Engineer: The target is a purple acid phosphatase N-terminal domain-containing protein from Paenibacillus.

Target sequence: MAKDDYGNYVKSEVYKFTTLSLSEPLIITGVQAYSTGTTFTKFEWSTNHNATSALYFGVDPLNLDQTAITVEDGGTLHLAYADQLTPGTTYYYQVVAKDDYGNYVKSEVYKFTTLTENK

Starting nanobody, numbered sequentially along the chain: EVQLVESGGGLVQPGGSLRLSCAASGRTFRYNSAGWYRQAPGKGRELVAGIDNLGIRTGYADSVKGRFTISRDNAKNTLYLQMNSLRPEDTAVYYCAFGIQSLSSGSPSSAKYWGQGTLVTVSS

Predicted complex (target, then binder):
């Protein structure tokens, strides 16, 4: 054992670290689509700690077969967009996220509707 | 700015194997879906395989299922395509692409970044 000035404190710190690391869940919040146009939309969401995430979307809520293009990820604020969308169409989307501790979570399924073409 | 450089192409006999690599510069590799497209002589460019940024979802063209495997190593900013049981019809220029919305089908116009291509020739 290396001698230090904080022997009892060191033991307490080790136990504290282990407990905190094992108990922190990964949580997705604030999921929304915004600036939705006729063929395009932006997305944002948050996580309570650093995570890598993806946003899946599609017209069938049981088969989200496309993936949004990521602008910002890896931290707690996440930004993405989708383009080449069909006007006047309802899309469904869901966020998934994972962290470096092996946690993997999914958000609820949300929806947005692209604008129709103006006539 | 993103640069993509493919390597690993060459001449191989039918039934042989090749492993393609795509080295990416820049931080955006880790955040986006990526794929391999190919273009045979006289044909359009087609998506061969795709993988999401998490490495969880993959997709393959029907013609390569069971023979090709896409993978990525985000720590090395590298995309891979393992090609086994190669056939003459797999002869093409292979391109890596980043920023795709579909993993198993889709037009080339959906990809945001492209490499220069690496030639694979399958011939006896």
């Amino acid at each position: 054992m290396a001698k230090d000035d904080y022997g009892n404190y060191v033991k307490s710190e080790v136990y504290k670290f282990t407990t905190l690391s094992l108990s922190e869940p990964l949580i997705i919040t604030g999921v929304q689509a915004y600036s939705t146009g006729t063929t395009f939309t932006k997305f944002e969401w948050s996580t309570n700690h650093n995570a890598t995430s993806a946003l899946y979307f599609g017209v069938d809520p049981l088969n989200l077969d496309q993936t949004a293009i990521t602008v910002e990820d890896g931290g707690t604020l996440h930004l993405a967009y989708a383009d080449q969308l069909t006007p006047g169409t309802t899309y469904y989307y869901q966020v998934v996220a994972k962290d470096d501790y092996g946690n993997y979570v999914k958000s609820e399924v949300y929806k947005f509707t692209t604008l129709t073409e103006n006539k | 700015e993103v640069q993509l450089v493919e390597s690993g192409g060459g001449l191989v006999q039918p039934g042989g194997s090749l492993r393609l690599s795509c080295a990416a510069s820049g931080r955006t590799f880790r955040y986006n879906s990526a794929g391999w497209y190919r273009q045979a002589p006289g044909k359009g460019r087609e998506l061969v395989a795709g993988i999401d940024n998490l490495g969880i979802r993959t997709g393959y063209a029907d013609s390569v299922k069971g023979r090709f495997t896409i993978s990525r190593d985000n720590a090395k900013n590298t995309l891979y395509l393992q090609m086994n049981s190669l056939r003459p019809e797999d002869t093409a220029v292979y391109y890596c692409a980043f920023g795709i919305q579909s993993l198993s089908s889709g037009s080339p116009s959906s990809a945001k970044y492209w490499g220069q291509g690496t030639l694979v020739t399958v011939s006896s």

Analyst: All the structures and binding changes here are computed predictions, not experimental observations.

Engineer: I'm thinking about Tyr31Phe, Ser102Arg and Ser107Arg for the binder. Worth it?

Analyst: Probably, yes. A gain in binding is predicted, and this candidate becomes the running best. In CDR1, Tyr31 lies against the target's Thr70 and Asp73 and hydrogen-bonds to both. Phe31 gives up those bonds but also covers Val71 and Glu72. In CDR3, Ser102 has no stable contact, whereas Arg102 forms a salt bridge with the target's Asp65 and rests against Gln66. Position 107 stays unengaged, and the binder's Arg27 gains a salt bridge to the target's Glu72. Broader packing and charge pairing plausibly help, though no single mutation can take the credit.

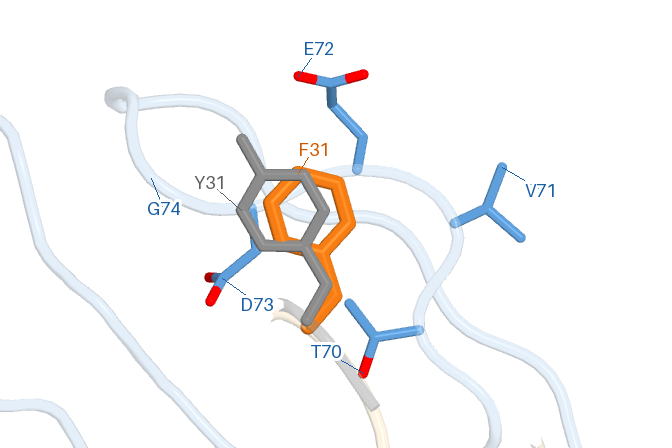
Tyr31Phe beside target residues Thr70 to Gly74, with the old side chain in gray, the new one in orange and the target's residues in blue. Here and below, any dashes link polar atoms that lie close in one sampled model; the description keeps to bonds found in a majority of the models.

Engineer: Does adding Ser105Gly and Ser109Arg sacrifice binding strength?

Analyst: No, predicted strength improves, so both CDR3 mutations join the running best. Position 105 has no lasting contact before or after. Ser109 only grazes the target's Gln84, and Arg109 has no steady partner. The binder even loses a hydrogen bond from Ser110 to Gln84, so the contacts don't explain the gain. Loop shape or attraction to the acidic target could be involved.

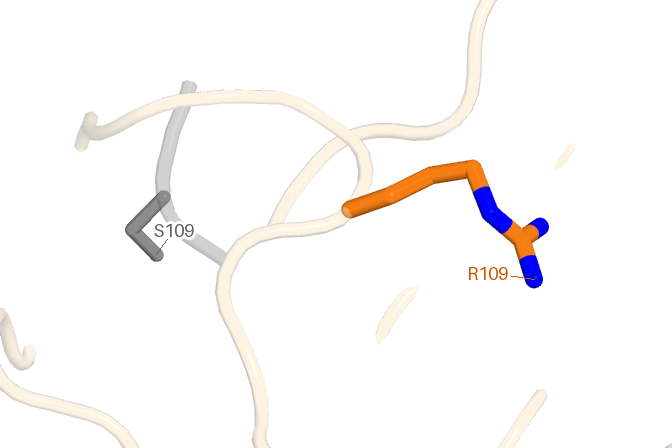
Ser109Arg, with the old binder laid onto the new pose and no target residue close enough to draw.

Engineer: Verdict on Gly99His with Arg107Ser?

Analyst: Detrimental, by prediction, so the running best stands. In CDR3, His99 presses against the target's Ile69, which glycine hardly reaches, while Ser107 loses arginine's faint contact with the target's Gln84. The binder's Phe31 also slips off Val71 and Glu72. Added bulk may shift the binder, or the lost positive charge may matter; this pair can't separate the two.

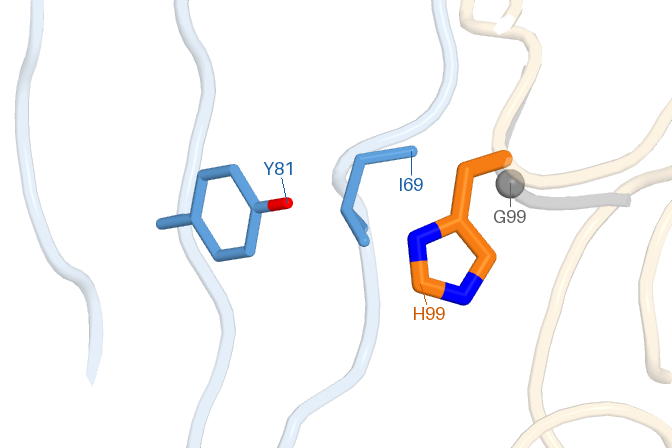
Gly99His with the target's Ile69 and Tyr81.

Engineer: Quick sanity check on Phe31Tyr and Arg57Lys: gain, loss, or wash?

Analyst: A predicted loss, and neither is kept. Tyr31 regains its backbone hydrogen bond to the target's Thr70 but lacks phenylalanine's packing on Val71 and Glu72. In CDR2, Lys57 does what arginine does, lying against the target's Tyr56 and hydrogen-bonding to the Leu64 backbone. The visible difference is at position 31, though the lysine could also carry a cost.

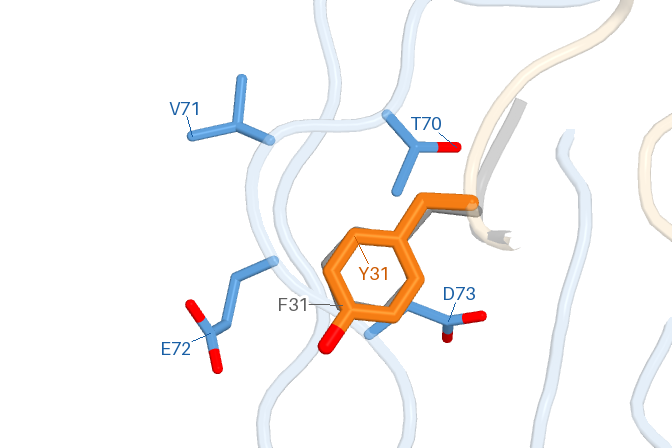
Phe31Tyr with the target's Thr70, Val71, Glu72 and Asp73.

Engineer: Evaluate Phe31Trp, Leu54Thr and Ile100Val: better binder, worse binder, or equivalent?

Analyst: A much worse binder in the model, so we drop it. Trp31 adds hydrogen bonds to the target's Thr70 and Asp73 but leaves Val71. In CDR2, Leu54 sits against the target's Thr52, Ala54 and Lys98; the smaller, more polar threonine trades Ala54 for Ser53 and adds a backbone hydrogen bond to Lys98. Position 100 in CDR3 only brushes the target's Thr67 and Ile69 either way. The binder also loses Arg27's salt bridge and Asn32's hold on Thr70, which the new bonds apparently cannot repay.

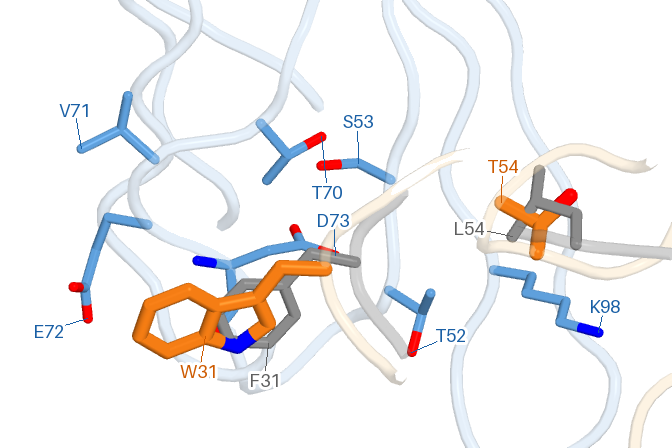
Leu54Thr and Phe31Trp with the target's Thr52, Ser53, Thr70 to Asp73, and Lys98.

Engineer: What about Gly55Glu on its own? Worth it?

Analyst: Probably, yes. Binding is predicted to rise, and Glu55 enters the running best. Neither residue at this CDR2 position makes a stable contact with the target, so the contacts offer no explanation. An effect on the loop's conformation is possible. Since this adds a negative charge, the preference evidently isn't just for a more positive binder.

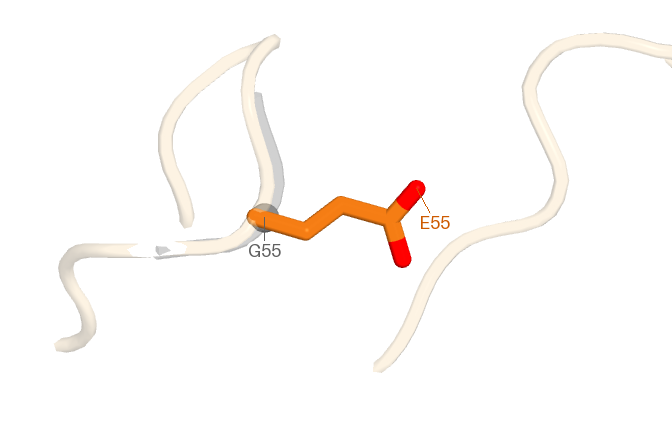
Gly55Glu, with no target residue near enough to be shown.

Engineer: Do Leu54Tyr and Arg57Asp sacrifice binding strength?

Analyst: Yes, a great deal of predicted strength, and the running best is unchanged. Tyr54 keeps the target's Thr52 and Lys98 but leaves Ser53 and Ala54 for Val96 and Tyr104, while the binder's Ile56 loses its own contact with Tyr104. Asp57 reaches neither of arginine's partners, Tyr56 and Leu64. A short acidic side chain seems a poor substitute there, especially near the target's Asp65.

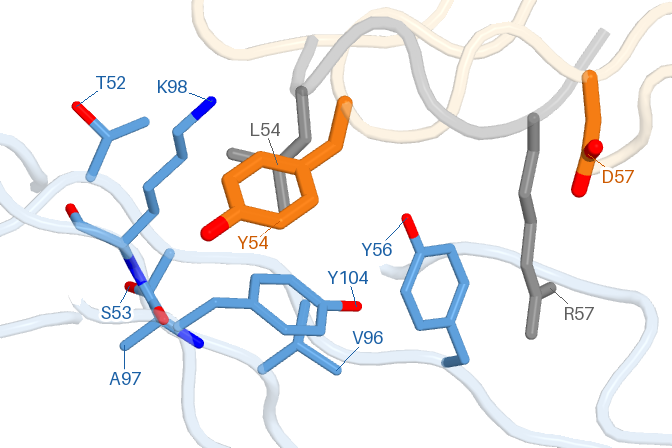
Leu54Tyr and Arg57Asp with target residues including Thr52, Ser53, Tyr56, Val96, Lys98 and Tyr104.

Engineer: Verdict on Leu54Tyr alone?

Analyst: Strongly detrimental in the prediction, even with Arg57 intact, so leucine stays. Tyrosine hydrogen-bonds to the backbones of the target's Thr52, Ser53 and Val96 and lies against Lys98 and Tyr104, but loses leucine's packing on Thr52 and Ala54. Farther away, the binder's Phe31 lets go of Val71 and Glu72, and its Lys112 leaves Tyr81. I infer that the larger ring finds local partners at the expense of the overall fit.

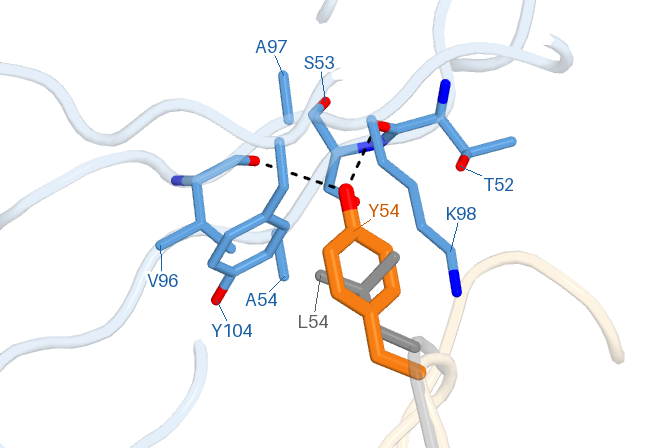
Leu54Tyr with the target's Thr52 to Ala54, Val96 to Lys98, and Tyr104.

Engineer: Quick check on Asn53Gly, Arg57Ser and Arg102Gln: gain, loss, or wash?

Analyst: A large predicted loss, so none carries forward. In CDR2, Gly53 lacks asparagine's hydrogen bond to the backbone of the target's Ser53, and Ser57 loses both Tyr56 and Leu64. Gln102 still touches the target's Gln66 but, being neutral, cannot form the salt bridge with Asp65. The binder's Arg27 also parts from Glu72. With so much removed together, the blame can't be divided.

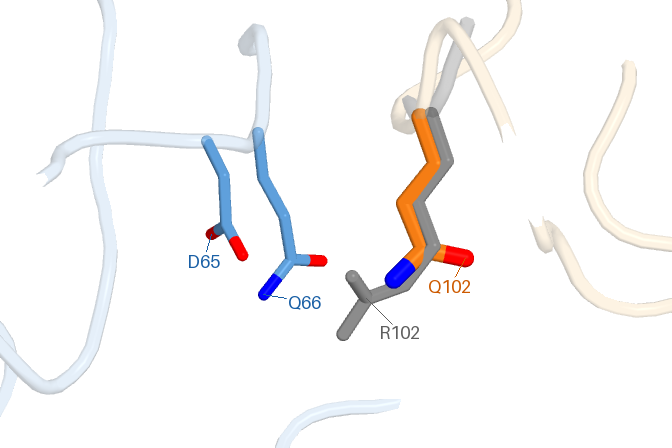
Arg102Gln with the target's Asp65 and Gln66.

Engineer: Evaluate Thr28Ser, Phe31Trp and Asp52Ser: better, worse, or equivalent?

Analyst: Far worse, as modelled, and the running best holds. In CDR1, Ser28 loses threonine's glancing contact with the target's Thr70 and Val71, while Trp31 covers the same stretch as phenylalanine. In CDR2, Asp52 hydrogen-bonds to the target's Tyr56, which the shorter serine scarcely reaches. The binder's Glu55 picks up Tyr56 and Tyr104, but its Arg27, Asn53 and Ile56 lose their partners. Asp52 may help position CDR2, though this candidate doesn't isolate it.

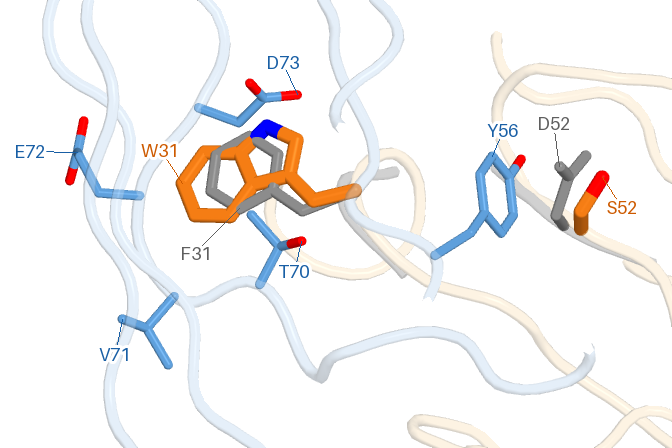
Phe31Trp and Asp52Ser with the target's Tyr56 and Thr70 to Asp73.

Engineer: I'm considering Arg57Phe. Worth it?

Analyst: Probably not; binding is predicted to fall, so Arg57 remains. Phenylalanine still lies against the target's Tyr56, but its ring cannot donate the hydrogen bond to the Leu64 backbone. It also removes a positive charge near the target's Asp65. Packing alone seems insufficient at this position.

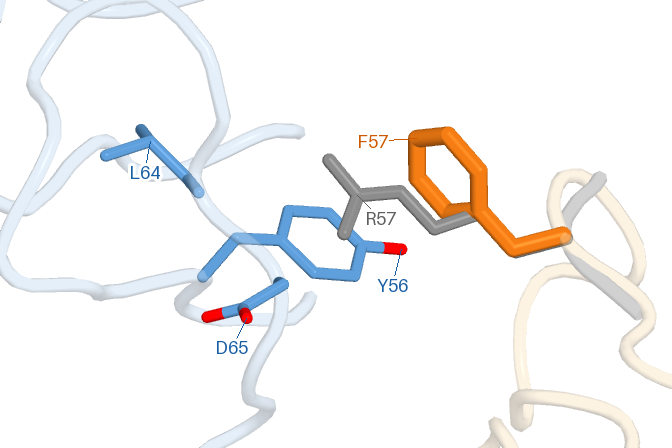
Arg57Phe with the target's Tyr56, Leu64 and Asp65.

Engineer: Does Asn32Lys sacrifice binding strength?

Analyst: No, predicted strength is about the same, and the running best keeps Asn32. Both residues at this CDR1 position hydrogen-bond to the backbone of the target's Thr70, with packing moving from Thr70 to Ile69 for lysine. Preserving that bond may be why the swap is tolerated.

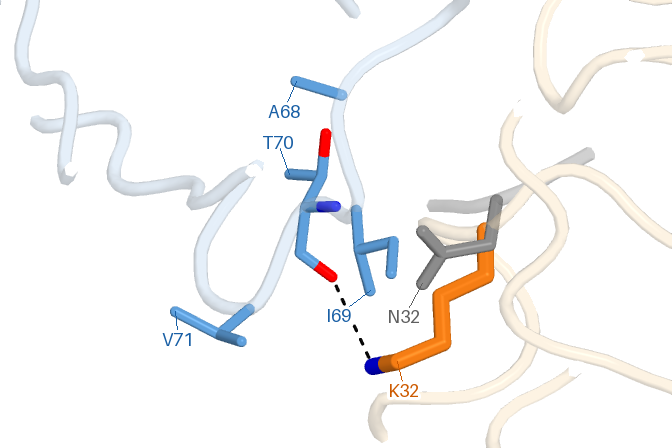
Asn32Lys with the target's Ala68, Ile69, Thr70 and Val71.

Engineer: Verdict on Arg57Ser, Gly99Ser and Ile100Thr?

Analyst: Predicted to be severely detrimental, so we set it aside. The model can't place this candidate reliably on the target, leaving its new contacts unknown. In the running best, Arg57 engages the target's Tyr56 and Leu64, Gly99 skims Ile69, and Ile100 skims Thr67 and Ile69. Losing the arginine probably contributes, but the CDR3 mutations could too.

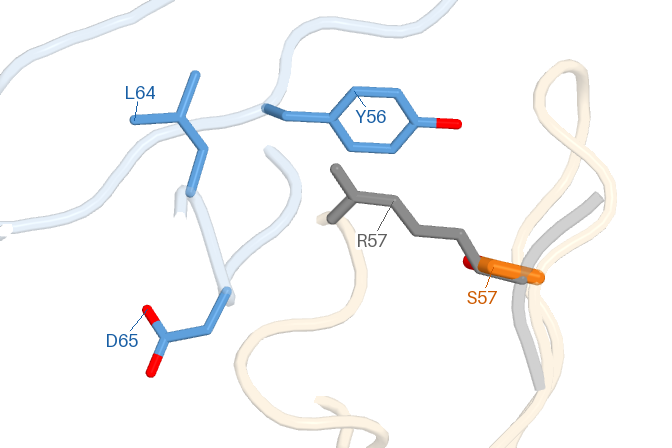
Arg57Ser, with the variant laid onto the earlier design's pose beside the target's Tyr56, Leu64 and Asp65.

Engineer: Sanity check on Thr28Ile and Asn53Gln: gain, loss, or wash?

Analyst: A loss in predicted binding, so neither is adopted. Ile28 remains marginal, skimming the target's Glu72 as well as Thr70 and Val71. Gln53 keeps the hydrogen bond to the backbone of the target's Ser53, adds one to Thr70 and touches Ala54. Meanwhile the binder's Phe31 moves from Val71 and Glu72 toward Gly74. That displacement may outweigh the additions.

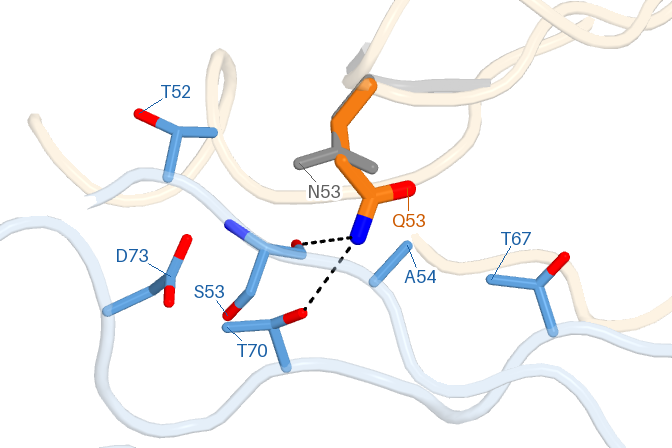
Asn53Gln with the target's Thr52, Ser53, Ala54, Thr67, Thr70 and Asp73.

Engineer: Evaluate Phe31Gln, Asn32Gln and Ser110Thr: better binder, worse binder, or equivalent?

Analyst: A far worse binder by prediction, leaving the running best in place. Gln31 holds only the target's Thr70, abandoning Val71, Glu72 and Asp73. Gln32 keeps the hydrogen bond to the Thr70 backbone but loses asparagine's packing. In CDR3, Thr110 sits more firmly against the target's Gln84 than serine does, while Lys112 loses Ile69. Removing the broad aromatic face at position 31 is a likely cost, though it isn't tested alone.

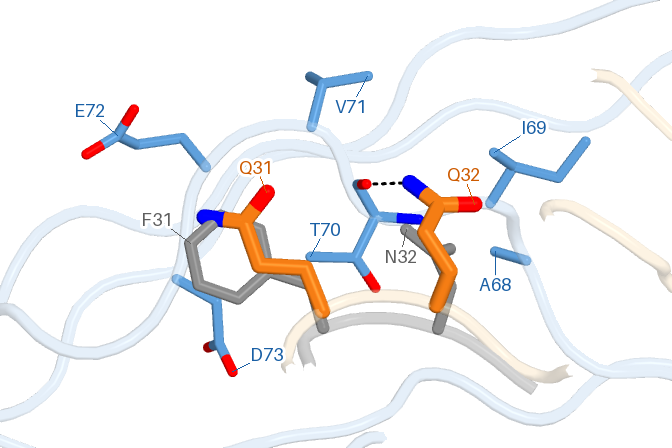
Phe31Gln and Asn32Gln with target residues Ala68 to Asp73.

Engineer: Which design is best overall?

Analyst: The one carrying Tyr31Phe, Gly55Glu, Ser102Arg, Ser105Gly, Ser107Arg and Ser109Arg. It is predicted to bind far better than the start, and its interface is modelled with confidence.

Final sequence: EVQLVESGGGLVQPGGSLRLSCAASGRTFRFNSAGWYRQAPGKGRELVAGIDNLEIRTGYADSVKGRFTISRDNAKNTLYLQMNSLRPEDTAVYYCAFGIQRLSGGRPRSAKYWGQGTLVTVSS

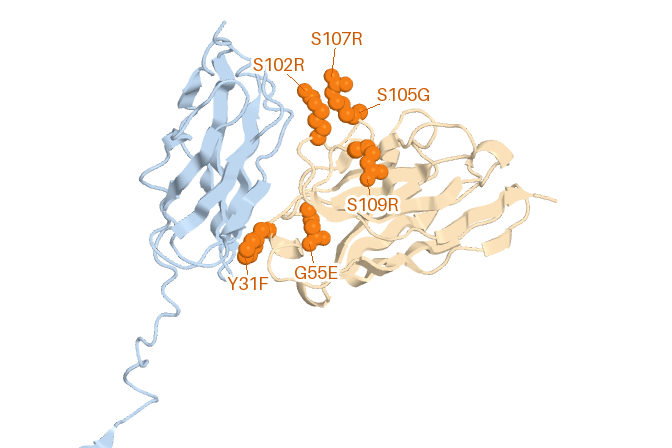
The whole final complex, with the target in pale blue, the binder in pale orange and side chains that differ from the start as orange spheres.

Engineer: So what does this target want from a binder?

Analyst: In CDR1, the predictions favor phenylalanine at 31, spread along the target's Thr70 to Asp73, and Arg27 paired with Glu72. At 32, asparagine or lysine can supply the hydrogen bond to the Thr70 backbone.

In CDR2, they favor a medium-sized hydrophobic leucine at 54, against the target's Thr52 to Ala54 and Lys98, and a long, hydrogen-bonding arginine at 57 for Tyr56 and Leu64. The binder's Asp52 and Asn53 supply hydrogen bonds to the target's Tyr56 and Ser53 respectively, and its Ile56 rests on Tyr104.

In CDR3, they favor positive side chains facing the target's acids: Arg102 with Asp65, and Lys112 with Asp83. The binder's Gln101, never varied, bonds to the Thr67 and Asp83 backbones and lies against Ile69 and Ala82. Glu55 in CDR2 is favored without a steady contact, as are Gly105, Arg107 and Arg109, though those three only in combinations.

The clearest things to avoid are tyrosine at 54 and phenylalanine at 57, each predicted to weaken binding on its own. Combinations that replace Phe31, Asp52, Asn53 or Gly99, or shorten Arg57, also fare poorly. Extra local contacts are no guarantee of a predicted gain, particularly when established ones elsewhere are lost.